Side-chain changes in a minibinder against the Coxiella ancillary SecYEG translocon subunit

We began with a 72-residue minibinder that laid its third and fourth helices across a largely helical target, the ancillary SecYEG translocon subunit of Coxiella. All structures and outcomes here were computed, and none was tested by experiment.

Target: MTELLSDQEQIEMIKKWWRDYGRAIALAIVIGLLIGFGWRYWHRHQLEKTERASALYMQLQILASQNAWDKTKPLTDRLIKDYGKTPYAAMASFLNAKRAVEQNHLPLALDQLQWVMKNAIVSDLKQLARLRASRILLAENRPKAALNLLQTVDDQAYQPLVDEIKGDIYAAMGNRESAKQFYETAQQSMKAMGINDPYLTMKISQ

Starting design: SIFKKIMDDLDNKGDEILKKLLKEFEKVFEKLDEKNKIYFEGLLEILFITDKPPKTEQIFFLQRLIEQMKKQ

This is the structural model for those sequences.
Amino acid sequence: MTELLSDQEQIEMIKKWWRDYGRAIALAIVIGLLIGFGWRYWHRHQLEKTERASALYMQLQILASQNAWDKTKPLTDRLIKDYGKTPYAAMASFLNAKRAVEQNHLPLALDQLQWVMKNAIVSDLKQLARLRASRILLAENRPKAALNLLQTVDDQAYQPLVDEIKGDIYAAMGNRESAKQFYETAQQSMKAMGINDPYLTMKISQ
Amino acid sequence: SIFKKIMDDLDNKGDEILKKLLKEFEKVFEKLDEKNKIYFEGLLEILFITDKPPKTEQIFFLQRLIEQMKKQ
Repeated sequence: MTELLSDQEQIEMIKKWWRDYGRAIALAIVIGLLIGFGWRYWHRHQLEKTERASALYMQLQILASQNAWDKTKPLTDRLIKDYGKTPYAAMASFLNAKRAVEQNHLPLALDQLQWVMKNAIVSDLKQLARLRASRILLAENRPKAALNLLQTVDDQAYQPLVDEIKGDIYAAMGNRESAKQFYETAQQSMKAMGINDPYLTMKISQ
Repeated sequence: SIFKKIMDDLDNKGDEILKKLLKEFEKVFEKLDEKNKIYFEGLLEILFITDKPPKTEQIFFLQRLIEQMKKQ
């Protein structure tokens, strides 16, 4: 017997299919809406935190501009503790590191920069903290520690600066051949980005 | 204020490349809204954690900040 289905029988099979799967489809729609609504709520909450962190950072900048450094600690502590998922927490940690360097408290400066390397949400800030920490380690005559720190690359856009710092580290270790190779690599990368930097040329010719 | 300090520090040795970059930075920066001004001023300040960052870092970072500000 051929199994030719009429239009009526085809429609009935489609209706039965919907009845069998309708609860699953409805549940998937509800779950999708809850996920979408939850994501939108979380995103809005994060924006509000970022705006509050921006306002706190502006107050911090005002105090810094007035040299009221004794009044900055409550603001930096709050930004780091309560607003760690904003860029302004990282900026507060950089400010703490700057003050620590000015006071010649280099271990404290390194601690603040390590916080940024671990916790910042912006790859630019992570990489800058790593570059600054590497410079501090080199200034303390710890070139191997500085090289070890640079094994991690947080943001590939900064590779020319990573290569320049590696050049400076090898030069400080007396390895002029490796220093030159890193400087040449940095220069070629910067030229490819449209940046003509005569200071790398000077380092290469030394 | 902060711009003037930074400009003076970077311009102290008569570096024409940095002078040009700082003028371009200021031009783009002044067109930003208040929130972005706070953010990019904060990024520019990071450059001076140590006393004198190498000139290559100054050039590269200014170029990158200018590009980021133009996208705002």

Helix 3 covered a hydrophobic patch around target M91, F94 and L125. Helix 4 rested against target Y158, L161 and I195, with salt bridges nearby. Each variant was built on the best design so far, which we'll call the template.

1. We started with I38W+R64I. Binder I38 touched target M58, while R64 formed salt bridges with target D124 and D155 and a hydrogen bond with Y158. With both changes in place, the binder was predicted to underperform the template. The tryptophan only grazed target S54, and the isoleucine met Y158 and I195, probably a poor exchange for two salt bridges.

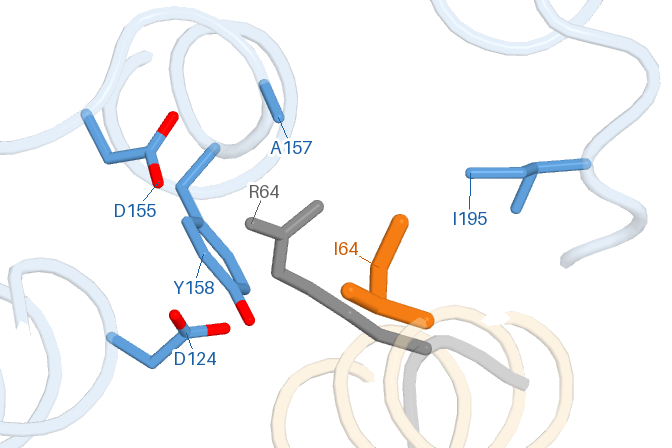
R64I near target D124, D155 and Y158, with the old side chain gray, the new one orange and target residues blue. The close-ups each come from a single predicted structure, whose polar contacts are dashed; some don't hold up in repeat predictions, and the text doesn't count them.

2. In L43W+I46Y, the original leucine lay against target M91 and L125, and the isoleucine against M91 and F94. The modelled complex held together less tightly than the template's. Both rings kept those partners, but binder Y39, P54 and K55 lost contacts, so two larger side chains together may have disturbed the fit.

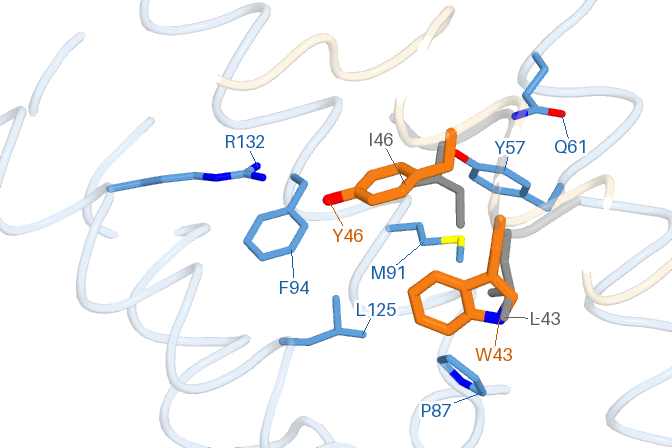
L43W+I46Y near target M91, F94 and L125, with the old binder laid onto the new pose.

3. Next came Y39I+F60Y. Binder Y39 covered target P87, Y88 and M91, and F60 sat among target residues including Y158, L161 and M193. Predicted affinity probably sank below the template's. The isoleucine kept only target Y88, and although the tyrosine hydrogen-bonded to the target's A157 backbone, binder R64 lost a salt bridge. Either change could have been responsible.

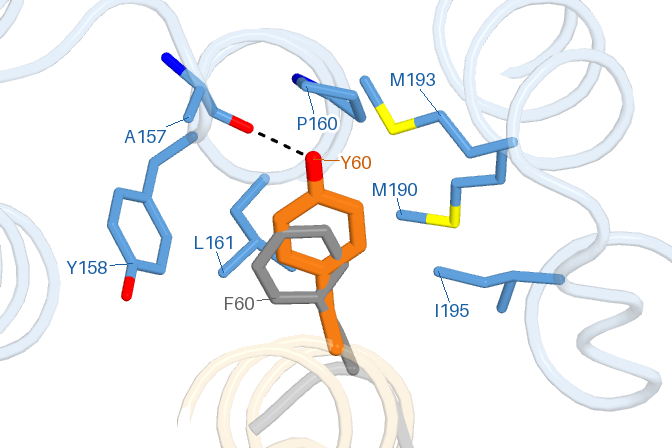
F60Y among target A157, Y158, L161 and M193.

4. D15E+E57D altered two acids: the first had hydrogen-bonded to target Y199, and the second had paired with target R132 and R135. Next to the template, this variant was predicted to bind worse. Binder E15 found no lasting partner, and D57 reached only target R135, suggesting that length mattered even with charge preserved.

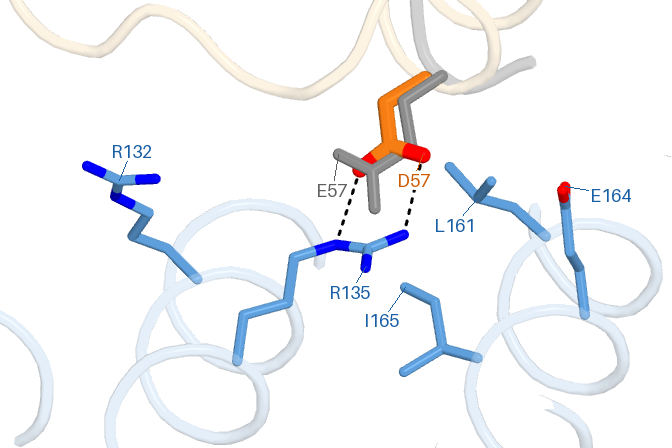
E57D beside target R132, R135 and L161.

5. Y39E+L47F replaced the tyrosine over target P87, Y88 and M91, and a leucine whose backbone bonded to target R132. One would expect this variant to bind more weakly than the template. The glutamate held only target Y88, while the phenylalanine lay on L128 and R132 without the backbone bond. Either loss may have outweighed the new packing.

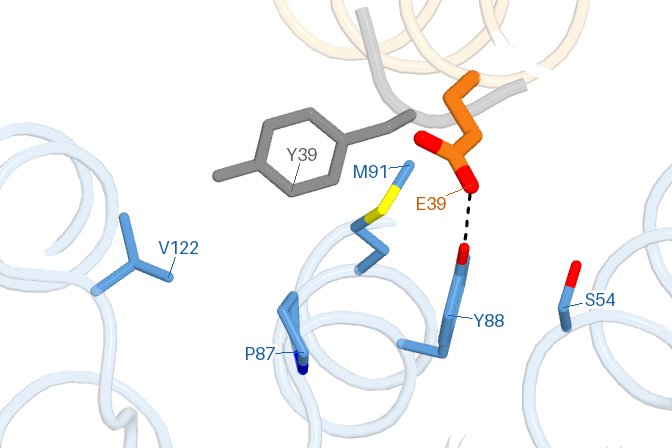
Y39E near target P87, Y88 and M91.

6. In K55R+Q63K, the old side chains touched target Y199 and I195, respectively. Per the model, the pair probably left recognition intact. Binder R55 gained a salt bridge to target D197 as binder T56 lost its packing there, perhaps an even trade. The new lysine stayed on target I195.

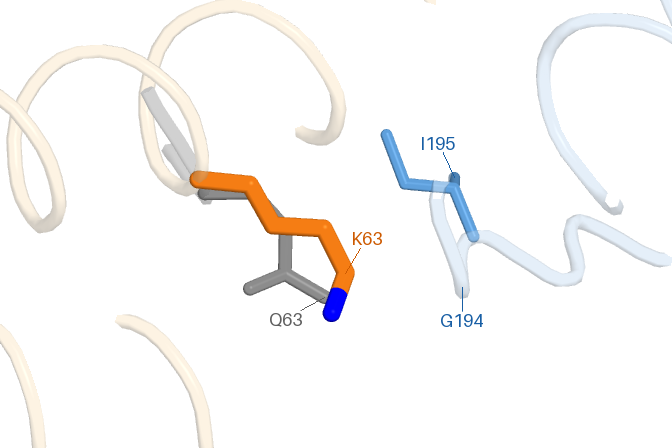
Q63K beside target G194 and I195.

7. I46V+Q63R changed the isoleucine on target M91 and F94 and the glutamine on target I195. With these in place, the binder matched the template in the prediction. Both new residues kept the old partners, and a bond from the valine's backbone to target R132 brought no evident benefit.

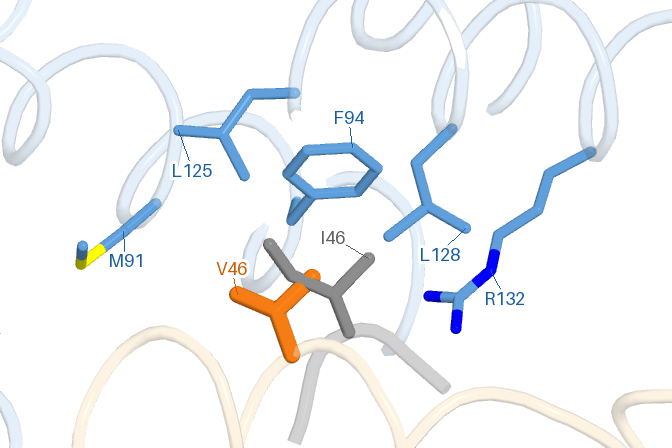
I46V near target M91, F94 and R132.

8. I46W+Q63R started from those same contacts with target M91, F94 and I195. This complex was predicted to be tighter, and the variant became the template. The pose shifted, the tryptophan added target L125, and the arginine bonded to the target's M193 backbone. Since the previous variant also carried Q63R, tryptophan rather than valine made the difference, probably by spanning more of the hydrophobic patch.

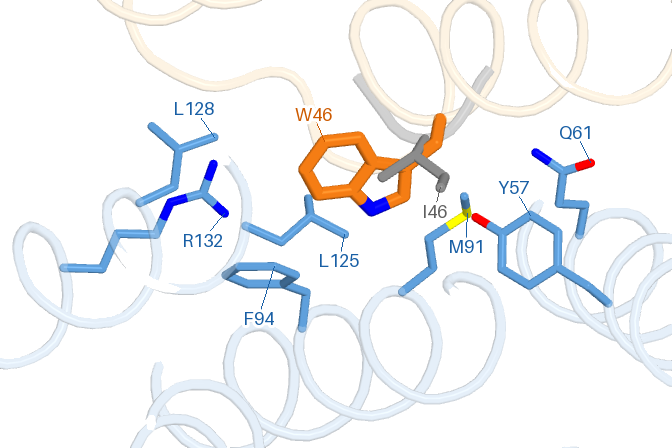
I46W near target M91, F94 and L125, with the old binder laid onto the new pose.

9. W46M+T50Y exchanged that tryptophan along with binder T50, which hydrogen-bonded to target Q61 and, through the backbone, K98. Computed affinity probably fell below the template's. The methionine missed target L125, and the tyrosine lay against target A64, W69 and L95. Reduced coverage, lost hydrogen bonds or both could explain it.

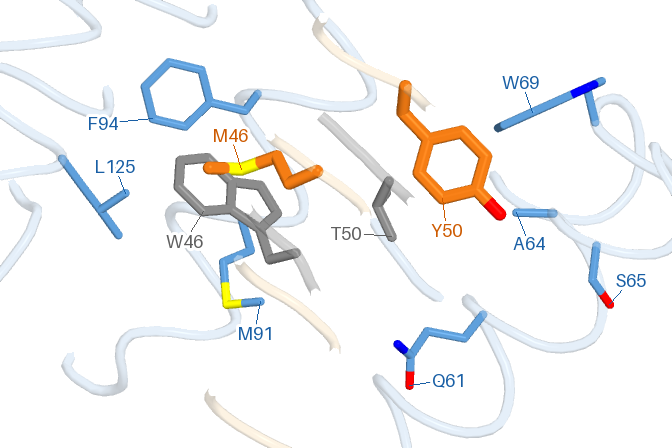
W46M+T50Y with target Q61, W69, M91 and F94.

10. In E57D+F61P, the glutamate had paired with target R132, and the phenylalanine had covered target D124, L125 and L128. Beside the template, this variant was modelled as binding far worse. The pose moved, binder W46 lost much of its packing, and the aspartate paired with target R135 but sat near the like-charged D168. Proline, which lacks a backbone hydrogen-bond donor, may also have strained helix 4.

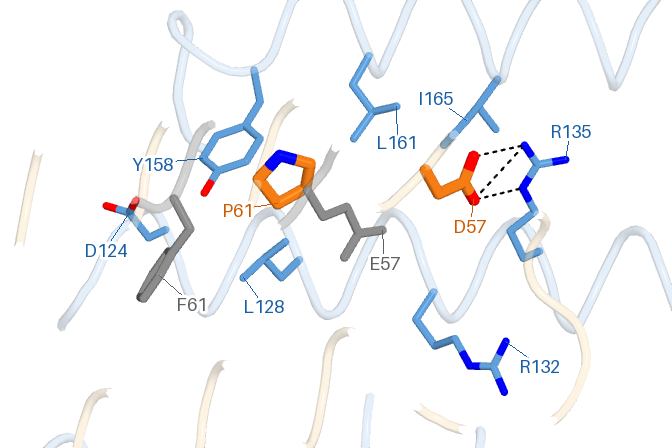
E57D+F61P near target L128, R132, R135 and Y158.

11. Then came Y39D+F60I. By now the tyrosine touched only target P87, while the phenylalanine still lay among Y158, L161 and M193. One would expect tighter binding than the template's, and both changes were carried forward. The aspartate kept target P87, the isoleucine occupied much the same site as the ring, and binder K35 gained target Q46 and T50. Smaller side chains may have let helix 3 settle, though neither can be credited alone.

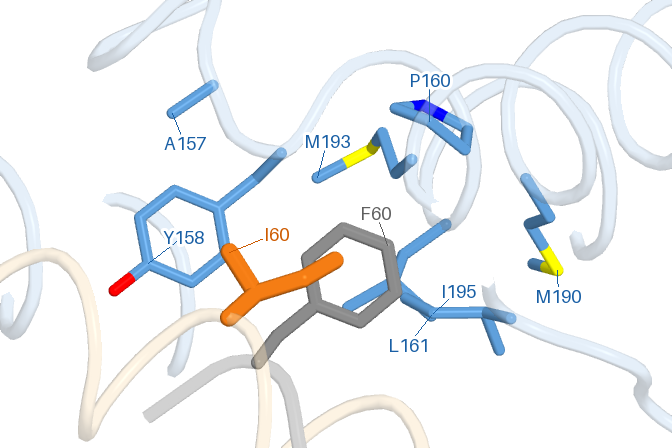
F60I among target A157, Y158, L161 and M193.

12. L43M+Q68K replaced a leucine on target P87 and a glutamine hydrogen-bonded to target D124. Per the model, this probably enhanced recognition, giving us a new template. The methionine added target V122, while the lysine bonded to target S123 and bridged D124 and D155. Positive charge plausibly suited that acidic patch, although binder R64 gave up one salt bridge and the methionine may have contributed.

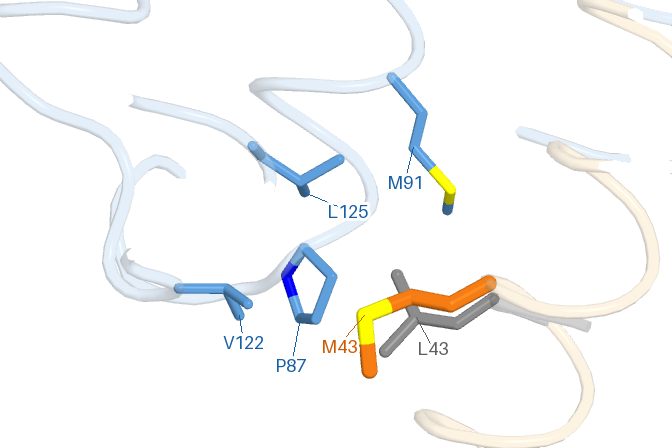
L43M near target P87, M91 and V122.

13. In W46L+T56M, the tryptophan had spanned target M91, F94, L125 and L128, and the threonine had touched M190 and I195. With these changes, the binder fell short of the template in the prediction. The leucine missed target L125, and the methionine traded target M190 for D197. Binder M43 also switched partners, so removing the large ring may have unsettled nearby packing.

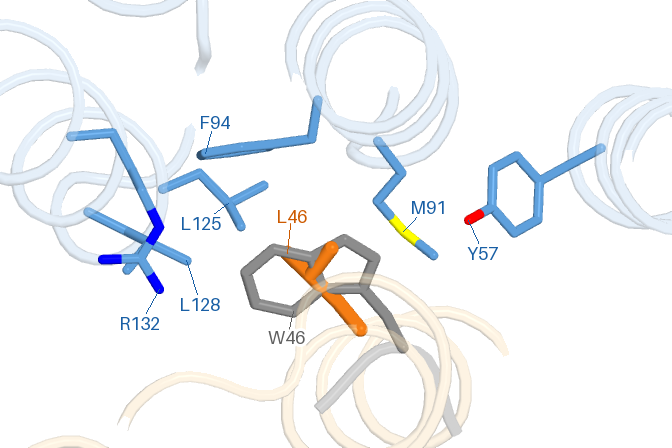
W46L beside target M91, F94, L125 and L128.

14. E57L+R63V changed the glutamate paired with target R132 and the arginine bonded to the target's M193 backbone. The modelled complex was about as tight as the template, which stayed in place. The leucine preserved packing against target L128 and L161, while the valine had no stable contact. Those two polar links thus seemed dispensable here.

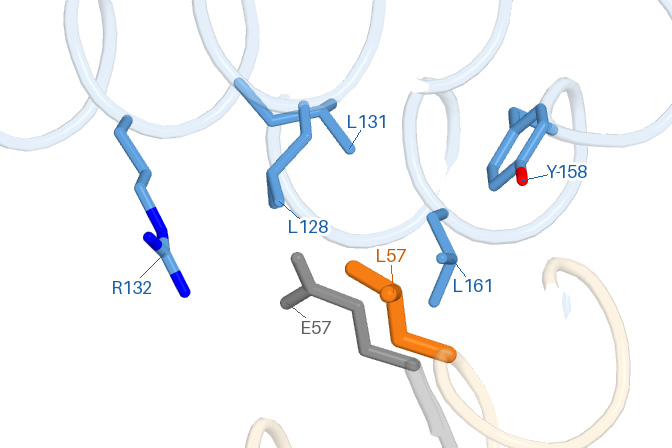
E57L near target L128, R132 and L161.

15. D33S+D39E altered a loop residue with no regular target partner and the aspartate on target P87. Predicted affinity probably stayed level, and the template was retained. The serine remained unengaged, and the glutamate added a hydrogen bond to target T50, perhaps worth little more than the bonds to water it replaced.

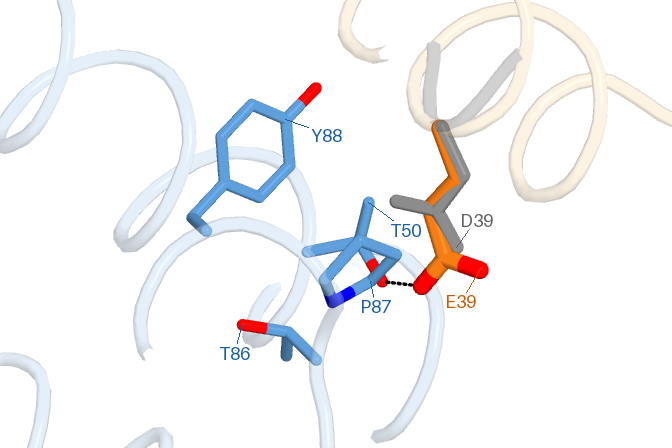
D39E beside target T50, P87 and Y88.

16. In K35E+F61D, the lysine had rested on target Q46 and T50, and the phenylalanine on target D124, L125 and L128. Next to the template, this variant was predicted to bind far worse. It could not be placed reliably, so we had no contacts to interpret. An acid facing two leucines and an aspartate would plausibly be costly, but the charge reversal may also have hurt.

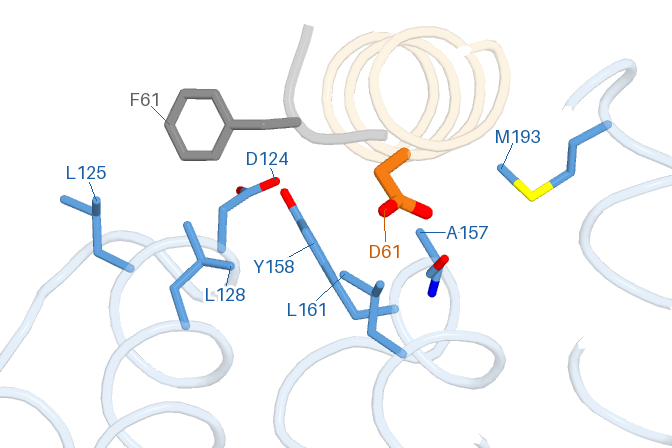
F61D near target D124, L125 and L128, with the variant laid onto the earlier design's pose.

17. K35E+M43A changed that same lysine, along with the methionine on target P87 and V122. One would expect far weaker binding than the template's. The glutamate merely brushed target L47, the alanine scarcely reached target M91, and binder E34 and I38 lost packing. Helix 3 apparently lost support at two points, though their separate effects remained unknown.

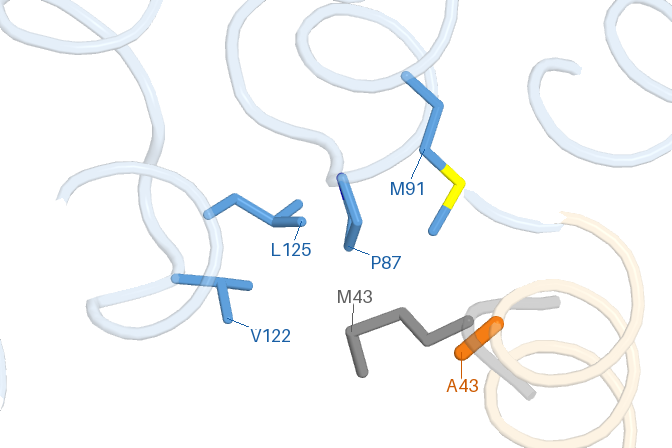
M43A near target P87, M91 and V122.

The best design overall was variant 12, carrying Y39D+L43M+I46W+F60I+Q63R+Q68K. It was predicted to bind far better than the start, with a confidently modelled interface.

Final design: SIFKKIMDDLDNKGDEILKKLLKEFEKVFEKLDEKNKIDFEGMLEWLFITDKPPKTEQIIFLRRLIEKMKKQ

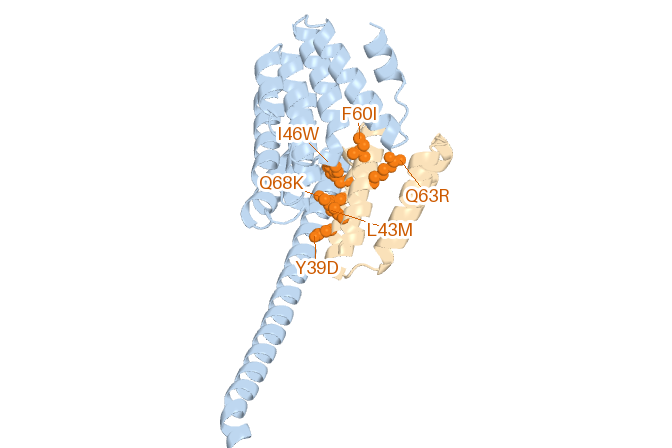
The final complex, with the target pale blue, the binder pale orange and side chains that differ from the start as orange spheres.

So what did this target want? On binder helix 3, the predictions favored tryptophan at 46, spread over target M91, F94, L125 and L128. Around it they favored lysine at 35, methionine at 43 and a hydrogen-bonding threonine at 50, with either acid acceptable at 39 in the final setting.

On binder helix 4, they favored isoleucine at 60 against target Y158 and L161, phenylalanine at 61 against target L125 and L128, and positive side chains at 64 and 68 facing target D124 and D155. Binder position 57 accepted glutamate or leucine, and 63 seemed permissive.

Because changes came in pairs, the cautions are tentative. The predictions argued against shrinking binder W46 or M43, reversing the charge at 35, shortening 57 to aspartate, making 64 hydrophobic, or putting proline or an acid at 61.